# Substitutions in a minibinder against a UBP-type domain

The target is a UBP-type domain-containing protein.

Target sequence: MATCEHVQTVPAEDPSPNTPQGCQECLEEGTRWVHLRLCLGCGHVGCCDSSPRRHATAHFQKEGHPIARSFEPGEDWRWCFVDNLIV

Starting binder sequence: SRERRALLKHLVERAKAAAAAGDKADLIATFKLIHEMLEKLSPEERERHIELMREEFADNPELFEEFLLFAEAESR

Predicted structure:
Amino acid sequence: MATCEHVQTVPAEDPSPNTPQGCQECLEEGTRWVHLRLCLGCGHVGCCDSSPRRHATAHFQKEGHPIARSFEPGEDWRWCFVDNLIV
Amino acid sequence: SRERRALLKHLVERAKAAAAAGDKADLIATFKLIHEMLEKLSPEERERHIELMREEFADNPELFEEFLLFAEAESR
């Protein structure tokens, strides 16, 4: 079983998404996303690494929040950017 | 069943697309979905689906080996 200490820091309830309609930076720049990620540290919504801009990874690199959840309908998996694990 | 085989083919294609994009999160999430589906099958049905996956991954056999390593680690 893979282990991740970072998942212990996320709140019991998901934060409200800051931009529920899409990736915050993509909306500002006029770029597209493939899939969305919700940062569980602050509620940032950013585009996935299959997207041209990879804003969720950029947010992790800038703010240091290690855990994001899929923000796609019907998906509830969480990802740790530090450990490269589903948590 | 026909529906289960179609789902498997779809998930294999999702894994290939994620690998090509360098999207580790989507790749591993997709591997986990495949593993969970296979774990619900009888050993005989699981073996048949693993052979179908080998065929569907024929153009990227290294990615198939990555899935097998992932599935082994998940089973421990």

Every structure and every effect on binding described here is a computer prediction, not a measurement.

## R14Y/D23E/A25Y/R76E

Q: How does the binder respond to R14Y/D23E/A25Y/R76E?

A: It ranks far worse than the starting design, which is kept. No reliable bound arrangement emerges, so only the original contacts can guide us. Binder R14, in helix 1, forms a salt bridge with target E75 that tyrosine cannot make. Loop residue D23 pairs with target R37, hydrogen-bonds to S50 and rests against D49 and S50. A25, in helix 2, lies against target W77 and W79, while binder R76 has no lasting contact. Lost charge, a longer acid or crowding at the tryptophans could each be responsible.

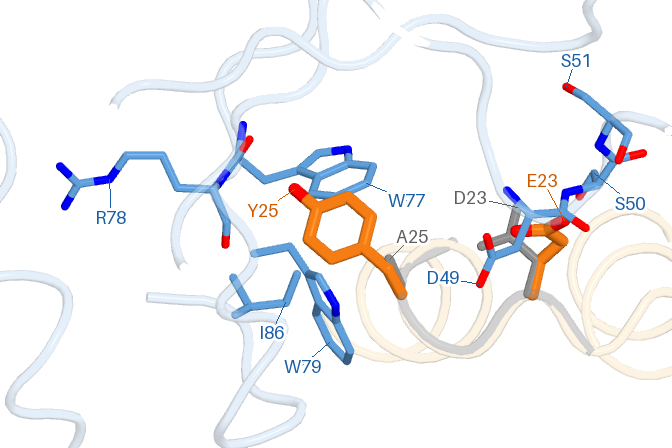
D23E and A25Y laid onto the earlier pose near target D49, S50, W77 and W79, with old side chains gray, new ones orange and target residues blue. In every panel, a dashed line is a polar contact in that particular model; the text follows the consensus of the predictions, so the two can differ.

## A25P/E36R

Q: What comes of A25P/E36R, both in helix 2?

A: The variant ranks worse and is set aside. Proline still sits against target W77 and W79, binder position 36 has no steady contact with either charge, and binder K32 gains contact with target I86. These contacts do not explain the decline, though proline's rigid ring or the charge reversal might contribute.

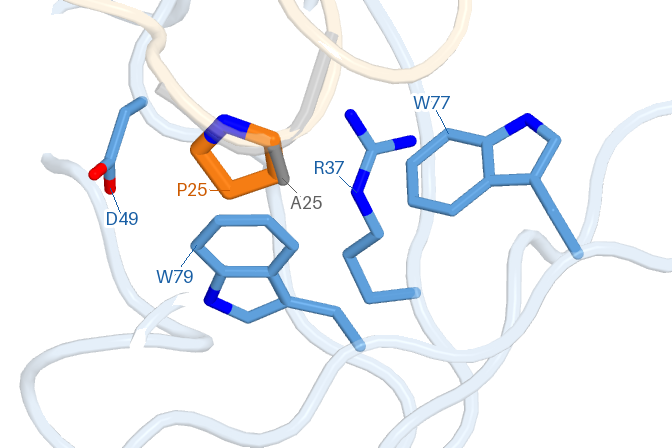
A25P beside target R37, D49, W77 and W79.

## D23S/A29Y

Q: Where does D23S/A29Y leave the design?

A: Far worse in rank, with no dependable pose, so the starting design stays. Serine can hydrogen-bond but lacks the charge that binder D23 offers target R37. In helix 2, tyrosine puts a large ring where A29 meets target W77. Either change could disrupt the fit.

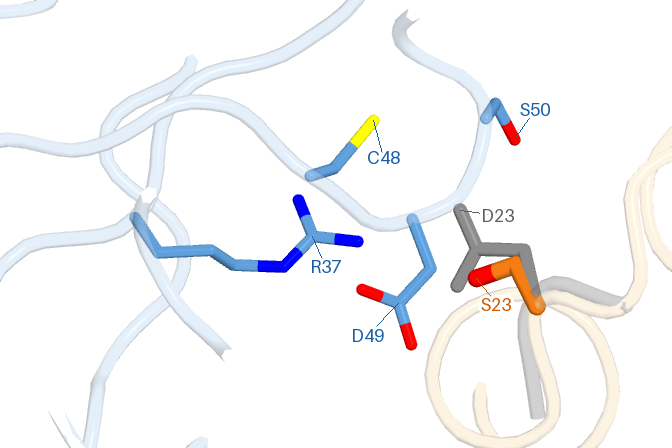
D23S laid onto the earlier pose near target R37, C48, D49 and S50.

## E3H/A29M

Q: What is the effect of E3H/A29M?

A: This variant ranks better and becomes the best design so far, carrying both substitutions forward. Binder position 3, in helix 1, has no stable target contact before or after. M29 lies against target W77, as alanine did. A flexible, nonpolar methionine plausibly suits the tryptophan ring, but its effect cannot be separated from that of E3H.

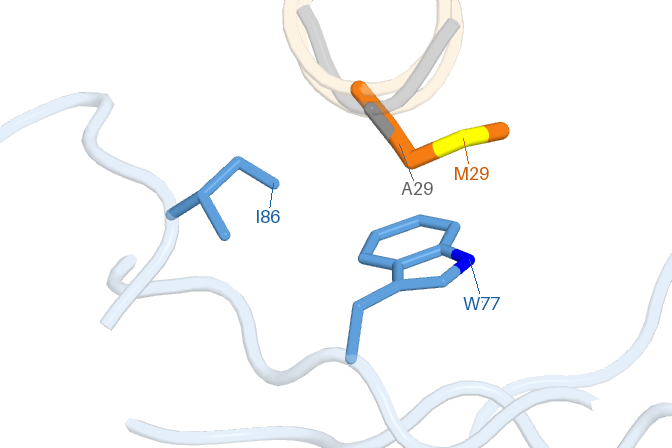
A29M with target W77 and I86.

## K32Y

Q: How does K32Y compare with the best design so far?

A: It ranks about the same and is not kept. In the current design, binder K32 in helix 2 leans on target I86, whereas tyrosine finds no consistent partner. That contact seems to matter little in this setting.

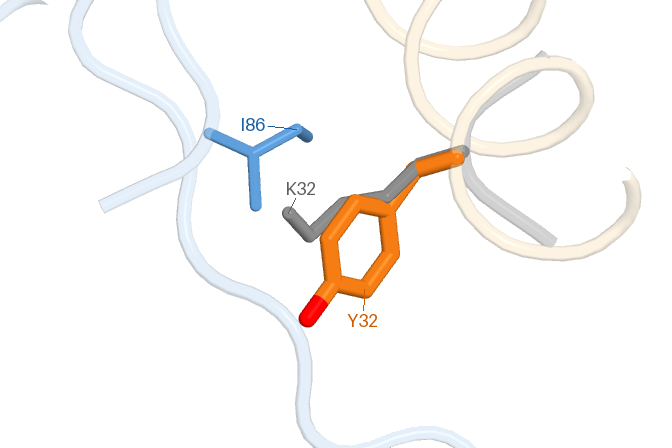
K32Y with target I86.

## D23H/A25L

Q: What happens with D23H/A25L?

A: The pair ranks far worse and is dropped, and its placement on the target is uncertain. Histidine removes the negative charge that binder D23 presents to target R37. Leucine is nonpolar like A25 but needs more room against target W77 and W79. Lost charge and crowding are both plausible causes.

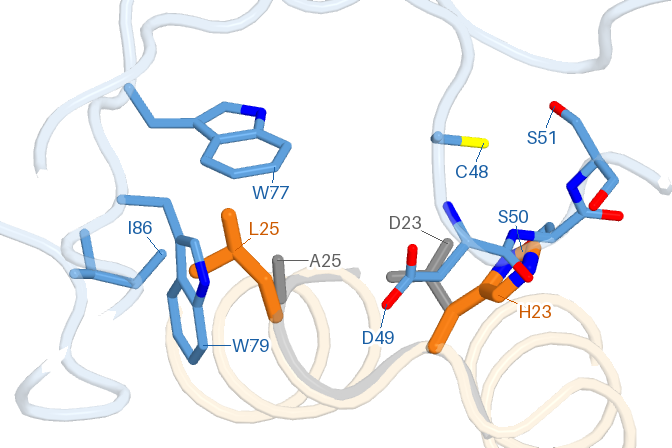
D23H and A25L laid onto the earlier pose near target D49, S50, W77 and W79.

## M29D

Q: What does M29D do on its own?

A: It ranks far worse, so methionine stays. Binder M29 rests on target W77, and with aspartate no convincing complex is predicted. The likely reason is that a charged group loses favorable contact with water beside the tryptophan, without finding a partner to compensate.

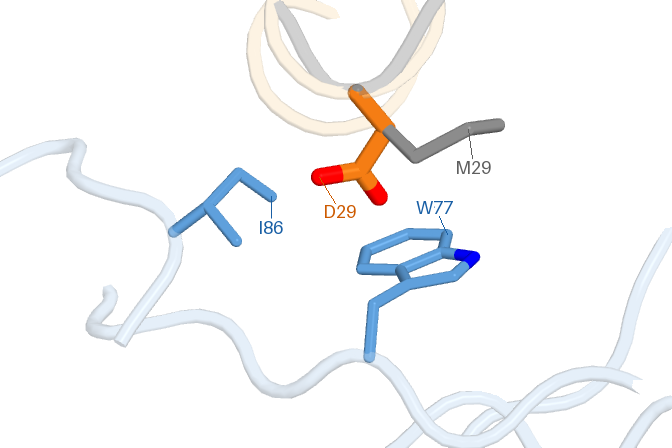
M29D laid onto the earlier pose near target W77 and I86.

## M29G

Q: What does M29G do on its own?

A: It ranks far better and is carried forward as the best design so far. Methionine's packing on target W77 gives way to glycine's faint contact with W77 and I86. Elsewhere, binder R14 now rests on target H35, and binder D23 gains a hydrogen bond to the backbone of target D49, while also nearing that residue's negative charge.

Removing the side chain may let the binder settle more favorably. Smaller is not simply better, however, since the variant that replaced alanine with methionine also improved. Glycine and methionine may accommodate W77 in different ways.

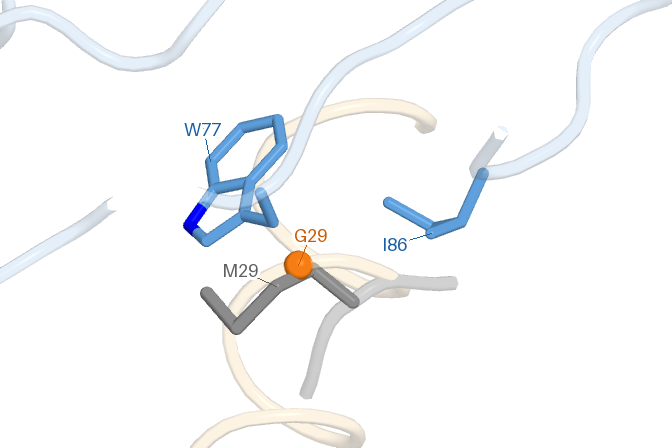
M29G with target W77 and I86.

## R14K/A25F

Q: How does R14K/A25F fare?

A: It ranks far worse, yields no trustworthy pose and is discarded. Binder R14 touches target H35 and pairs with E75, despite lying near the positive R37. Lysine keeps the charge but loses arginine's flat, hydrogen-bonding tip. Phenylalanine adds a ring where binder A25 meets target W77 and W79. Crowding there is a reasonable suspicion, but R14K cannot be excluded.

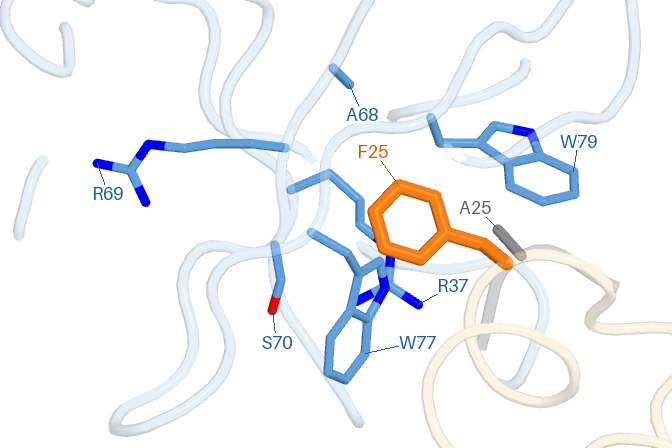
A25F among target R37, S70, W77 and W79.

## A18L/A21N/D23T/L33P

Q: What follows from A18L/A21N/D23T/L33P?

A: The design ranks far worse, without a well-defined complex, and none of these is kept. In binder helix 1, A18 grazes target S50, while A21 rests on S50 and makes a backbone hydrogen bond to target R54. Both become larger. Threonine cannot reproduce the salt bridge from binder D23 to target R37. Proline may kink helix 2 where L33 lies against target E75 and W77. The cause cannot be singled out.

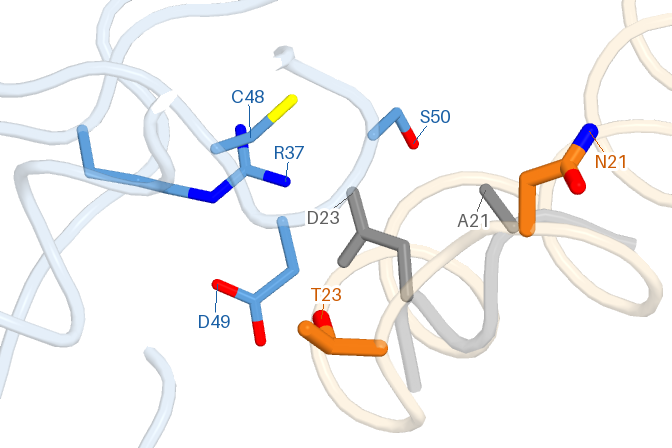
D23T and A21N laid onto the earlier pose near target R37, C48, D49 and S50.

## A21R/A25S

Q: How does the ranking respond to A21R/A25S?

A: The variant ranks far worse and is left behind. Binder R21 keeps alanine's contacts and adds a hydrogen bond to the backbone of target S50, but brings a positive charge close to target R54. S25 still touches target W77 and W79, now with a polar side chain.

Other contacts disappear: the salt bridge from binder D23 to target R37, and the packing of binder I28 on W79 and L33 on W77. Repulsion or a hydroxyl among the rings may shift the whole interface, outweighing the new hydrogen bond.

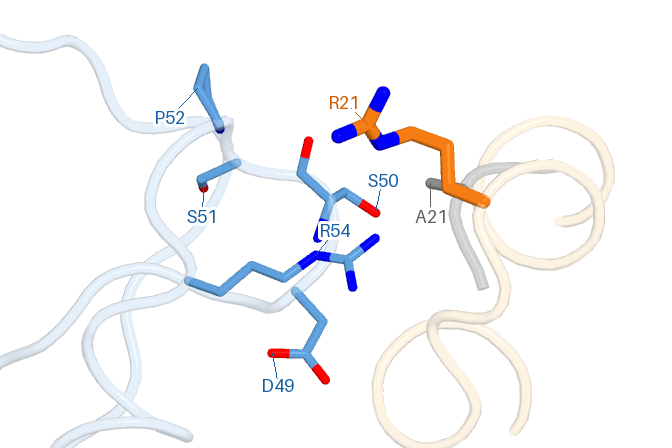
A21R near target D49, S50, P52 and R54.

## D23Q/K24V/I28Y/G29W

Q: What is the result of D23Q/K24V/I28Y/G29W?

A: It ranks far worse and is not adopted, and the binder has no reliable placement. Glutamine removes the charge facing target R37. In helix 2, valine shortens K24, which lies on target W79, and tyrosine enlarges I28, which touches W79 and I86. Tryptophan adds considerable bulk at binder position 29, beside target W77. A joint result like this does not show that each substitution is harmful.

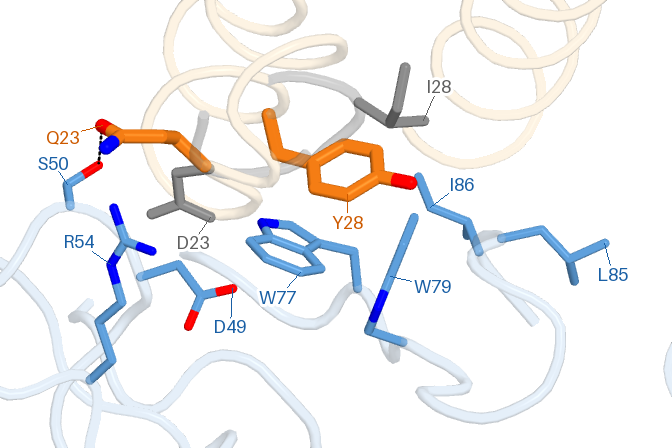
D23Q and I28Y with target D49, S50, W79 and I86.

## H10K/L41M/A58G/L69R

Q: Does H10K/L41M/A58G/L69R change the ranking?

A: It ranks about level with the best design so far, which is retained. Binder position 10 is in helix 1, positions 41 and 58 are in loops, and 69 is in helix 4. None holds a target contact before or after, which fits the unchanged outcome.

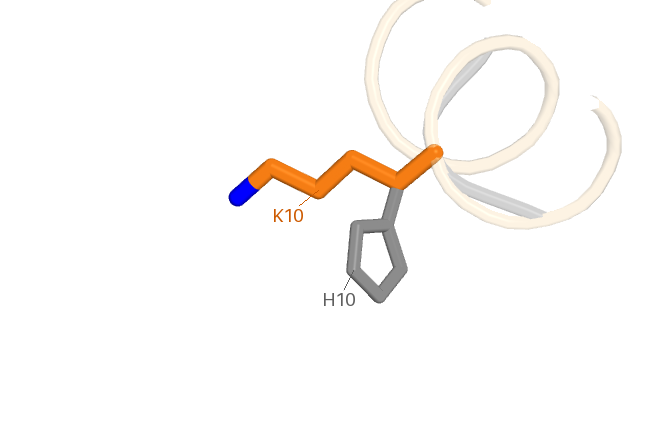
H10K, with no target residue near enough to draw.

## A18H/D23K/A25W/I28F

Q: How does the binder take A18H/D23K/A25W/I28F?

A: It ranks far worse, with no credible bound arrangement, and the substitutions are dropped. Lysine reverses the charge at binder position 23, so attraction to target R37 could become repulsion. The other substitutions introduce rings where binder A18 brushes target S50, A25 meets W77 and W79, and I28 meets W79 and I86. Crowding may add to the trouble.

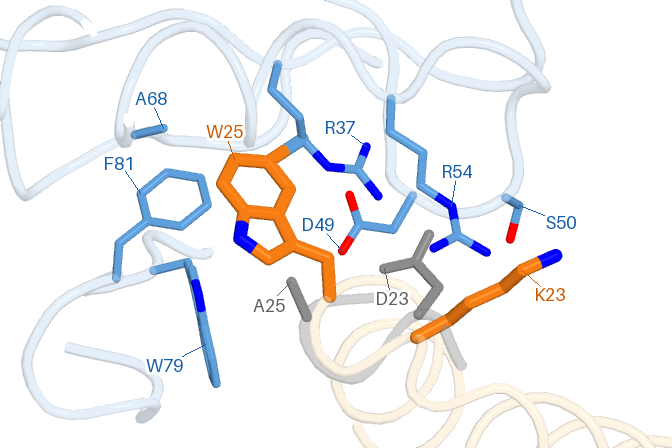
D23K and A25W with target R37, D49, S50 and W79.

## D23V/I28V

Q: Where does D23V/I28V land?

A: It ranks far worse and is rejected, with its pose unresolved. Valine at binder position 23 can make neither the salt bridge to target R37 nor side-chain hydrogen bonds around S50. I28V only trims a carbon from the side chain against target W79 and I86. D23V is chemically the likelier cause, although it is not tested alone.

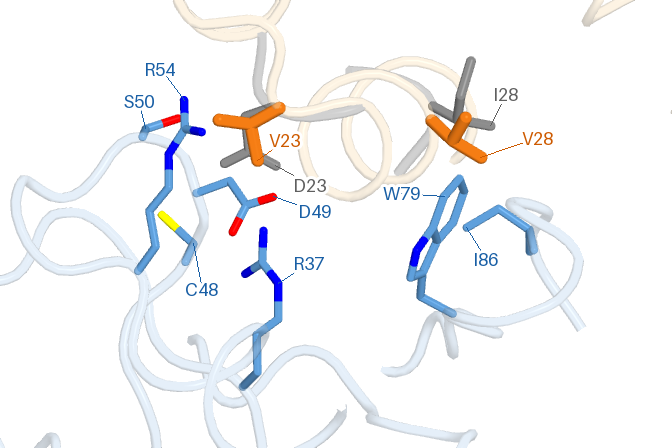
D23V and I28V laid onto the earlier pose near target R37, S50, W79 and I86.

## E39M

Q: What difference does E39M make?

A: The rank is essentially unchanged, and glutamate stays. Neither side chain at this position in binder helix 2 engages the target steadily, so its charge appears unimportant to the interface.

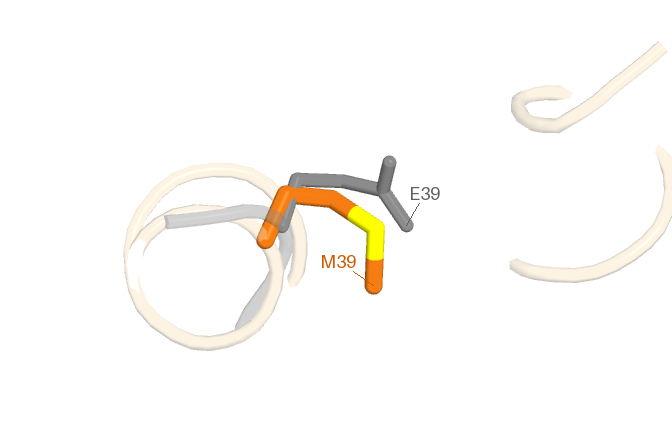
E39M, with no target residue within drawing range.

## I28Y/K32Y/H35Y/L69R

Q: What comes of I28Y/K32Y/H35Y/L69R?

A: The variant ranks better, and all its substitutions are kept. Binder Y28 preserves isoleucine's contacts with target W79 and I86. Y32 lies against target W77 and I86, as lysine does in the glycine-containing design. Binder positions 35 and 69 have no regular contact before or after, and binder E36 no longer sits close to the like-charged target D76.

Broader aromatic packing and reduced repulsion could both help, but no single substitution earns the credit. K32Y alone made no clear difference when position 29 was methionine, and I28Y also appeared in a variant that ranked far worse.

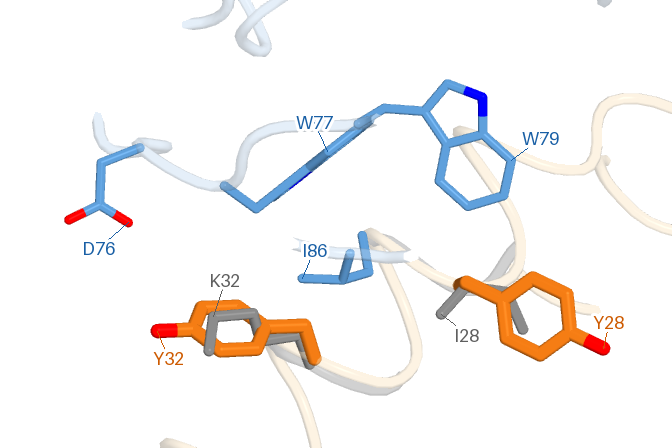
K32Y and I28Y with target D76, W77, W79 and I86.

## What the predictions favor for this target

The overall best design carries E3H/I28Y/A29G/K32Y/H35Y/L69R. It ranks far better than the start, and its interface is predicted with confidence.

Final binder sequence: SRHRRALLKHLVERAKAAAAAGDKADLYGTFYLIYEMLEKLSPEERERHIELMREEFADNPELFEEFLRFAEAESR

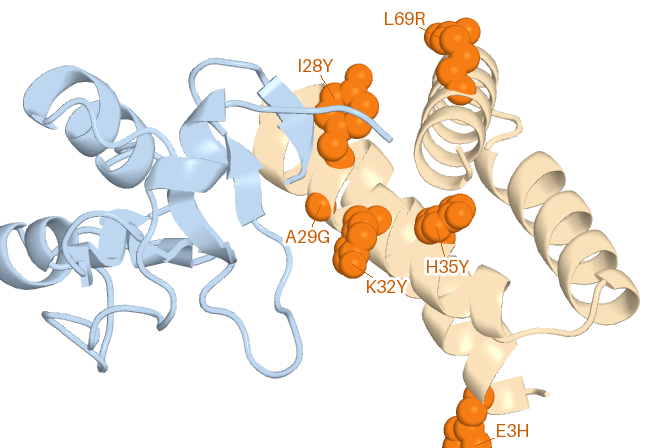
The final complex, with the target pale blue, the binder pale orange and side chains that differ from the start shown as orange spheres.

On the polar side of the site, the predictions favor aspartate at binder position 23, pairing with target R37 and hydrogen-bonding to S50. Every variant replacing it ranks far worse, though always with other substitutions present. In the final design, binder D26 also pairs with R37 and hydrogen-bonds to target H35. Binder R14 supplies a positive partner for target E75, the small A21 fits against target S50, and the backbone of binder A73 hydrogen-bonds to that of target M1.

On the nonpolar side, target W77, W79 and I86 meet binder helix 2. The favored combination is alanine at 25, glycine at 29 and tyrosines at 28 and 32, with K24 and L33 adding packing. Glycine at 29 is the clearest individual gain.

The predictions argue against aspartate at binder position 29 and, less directly, against large rings there, replacing D23 or A25, and placing a positive charge beside target R54. Variants that change only positions outside the interface make little predicted difference.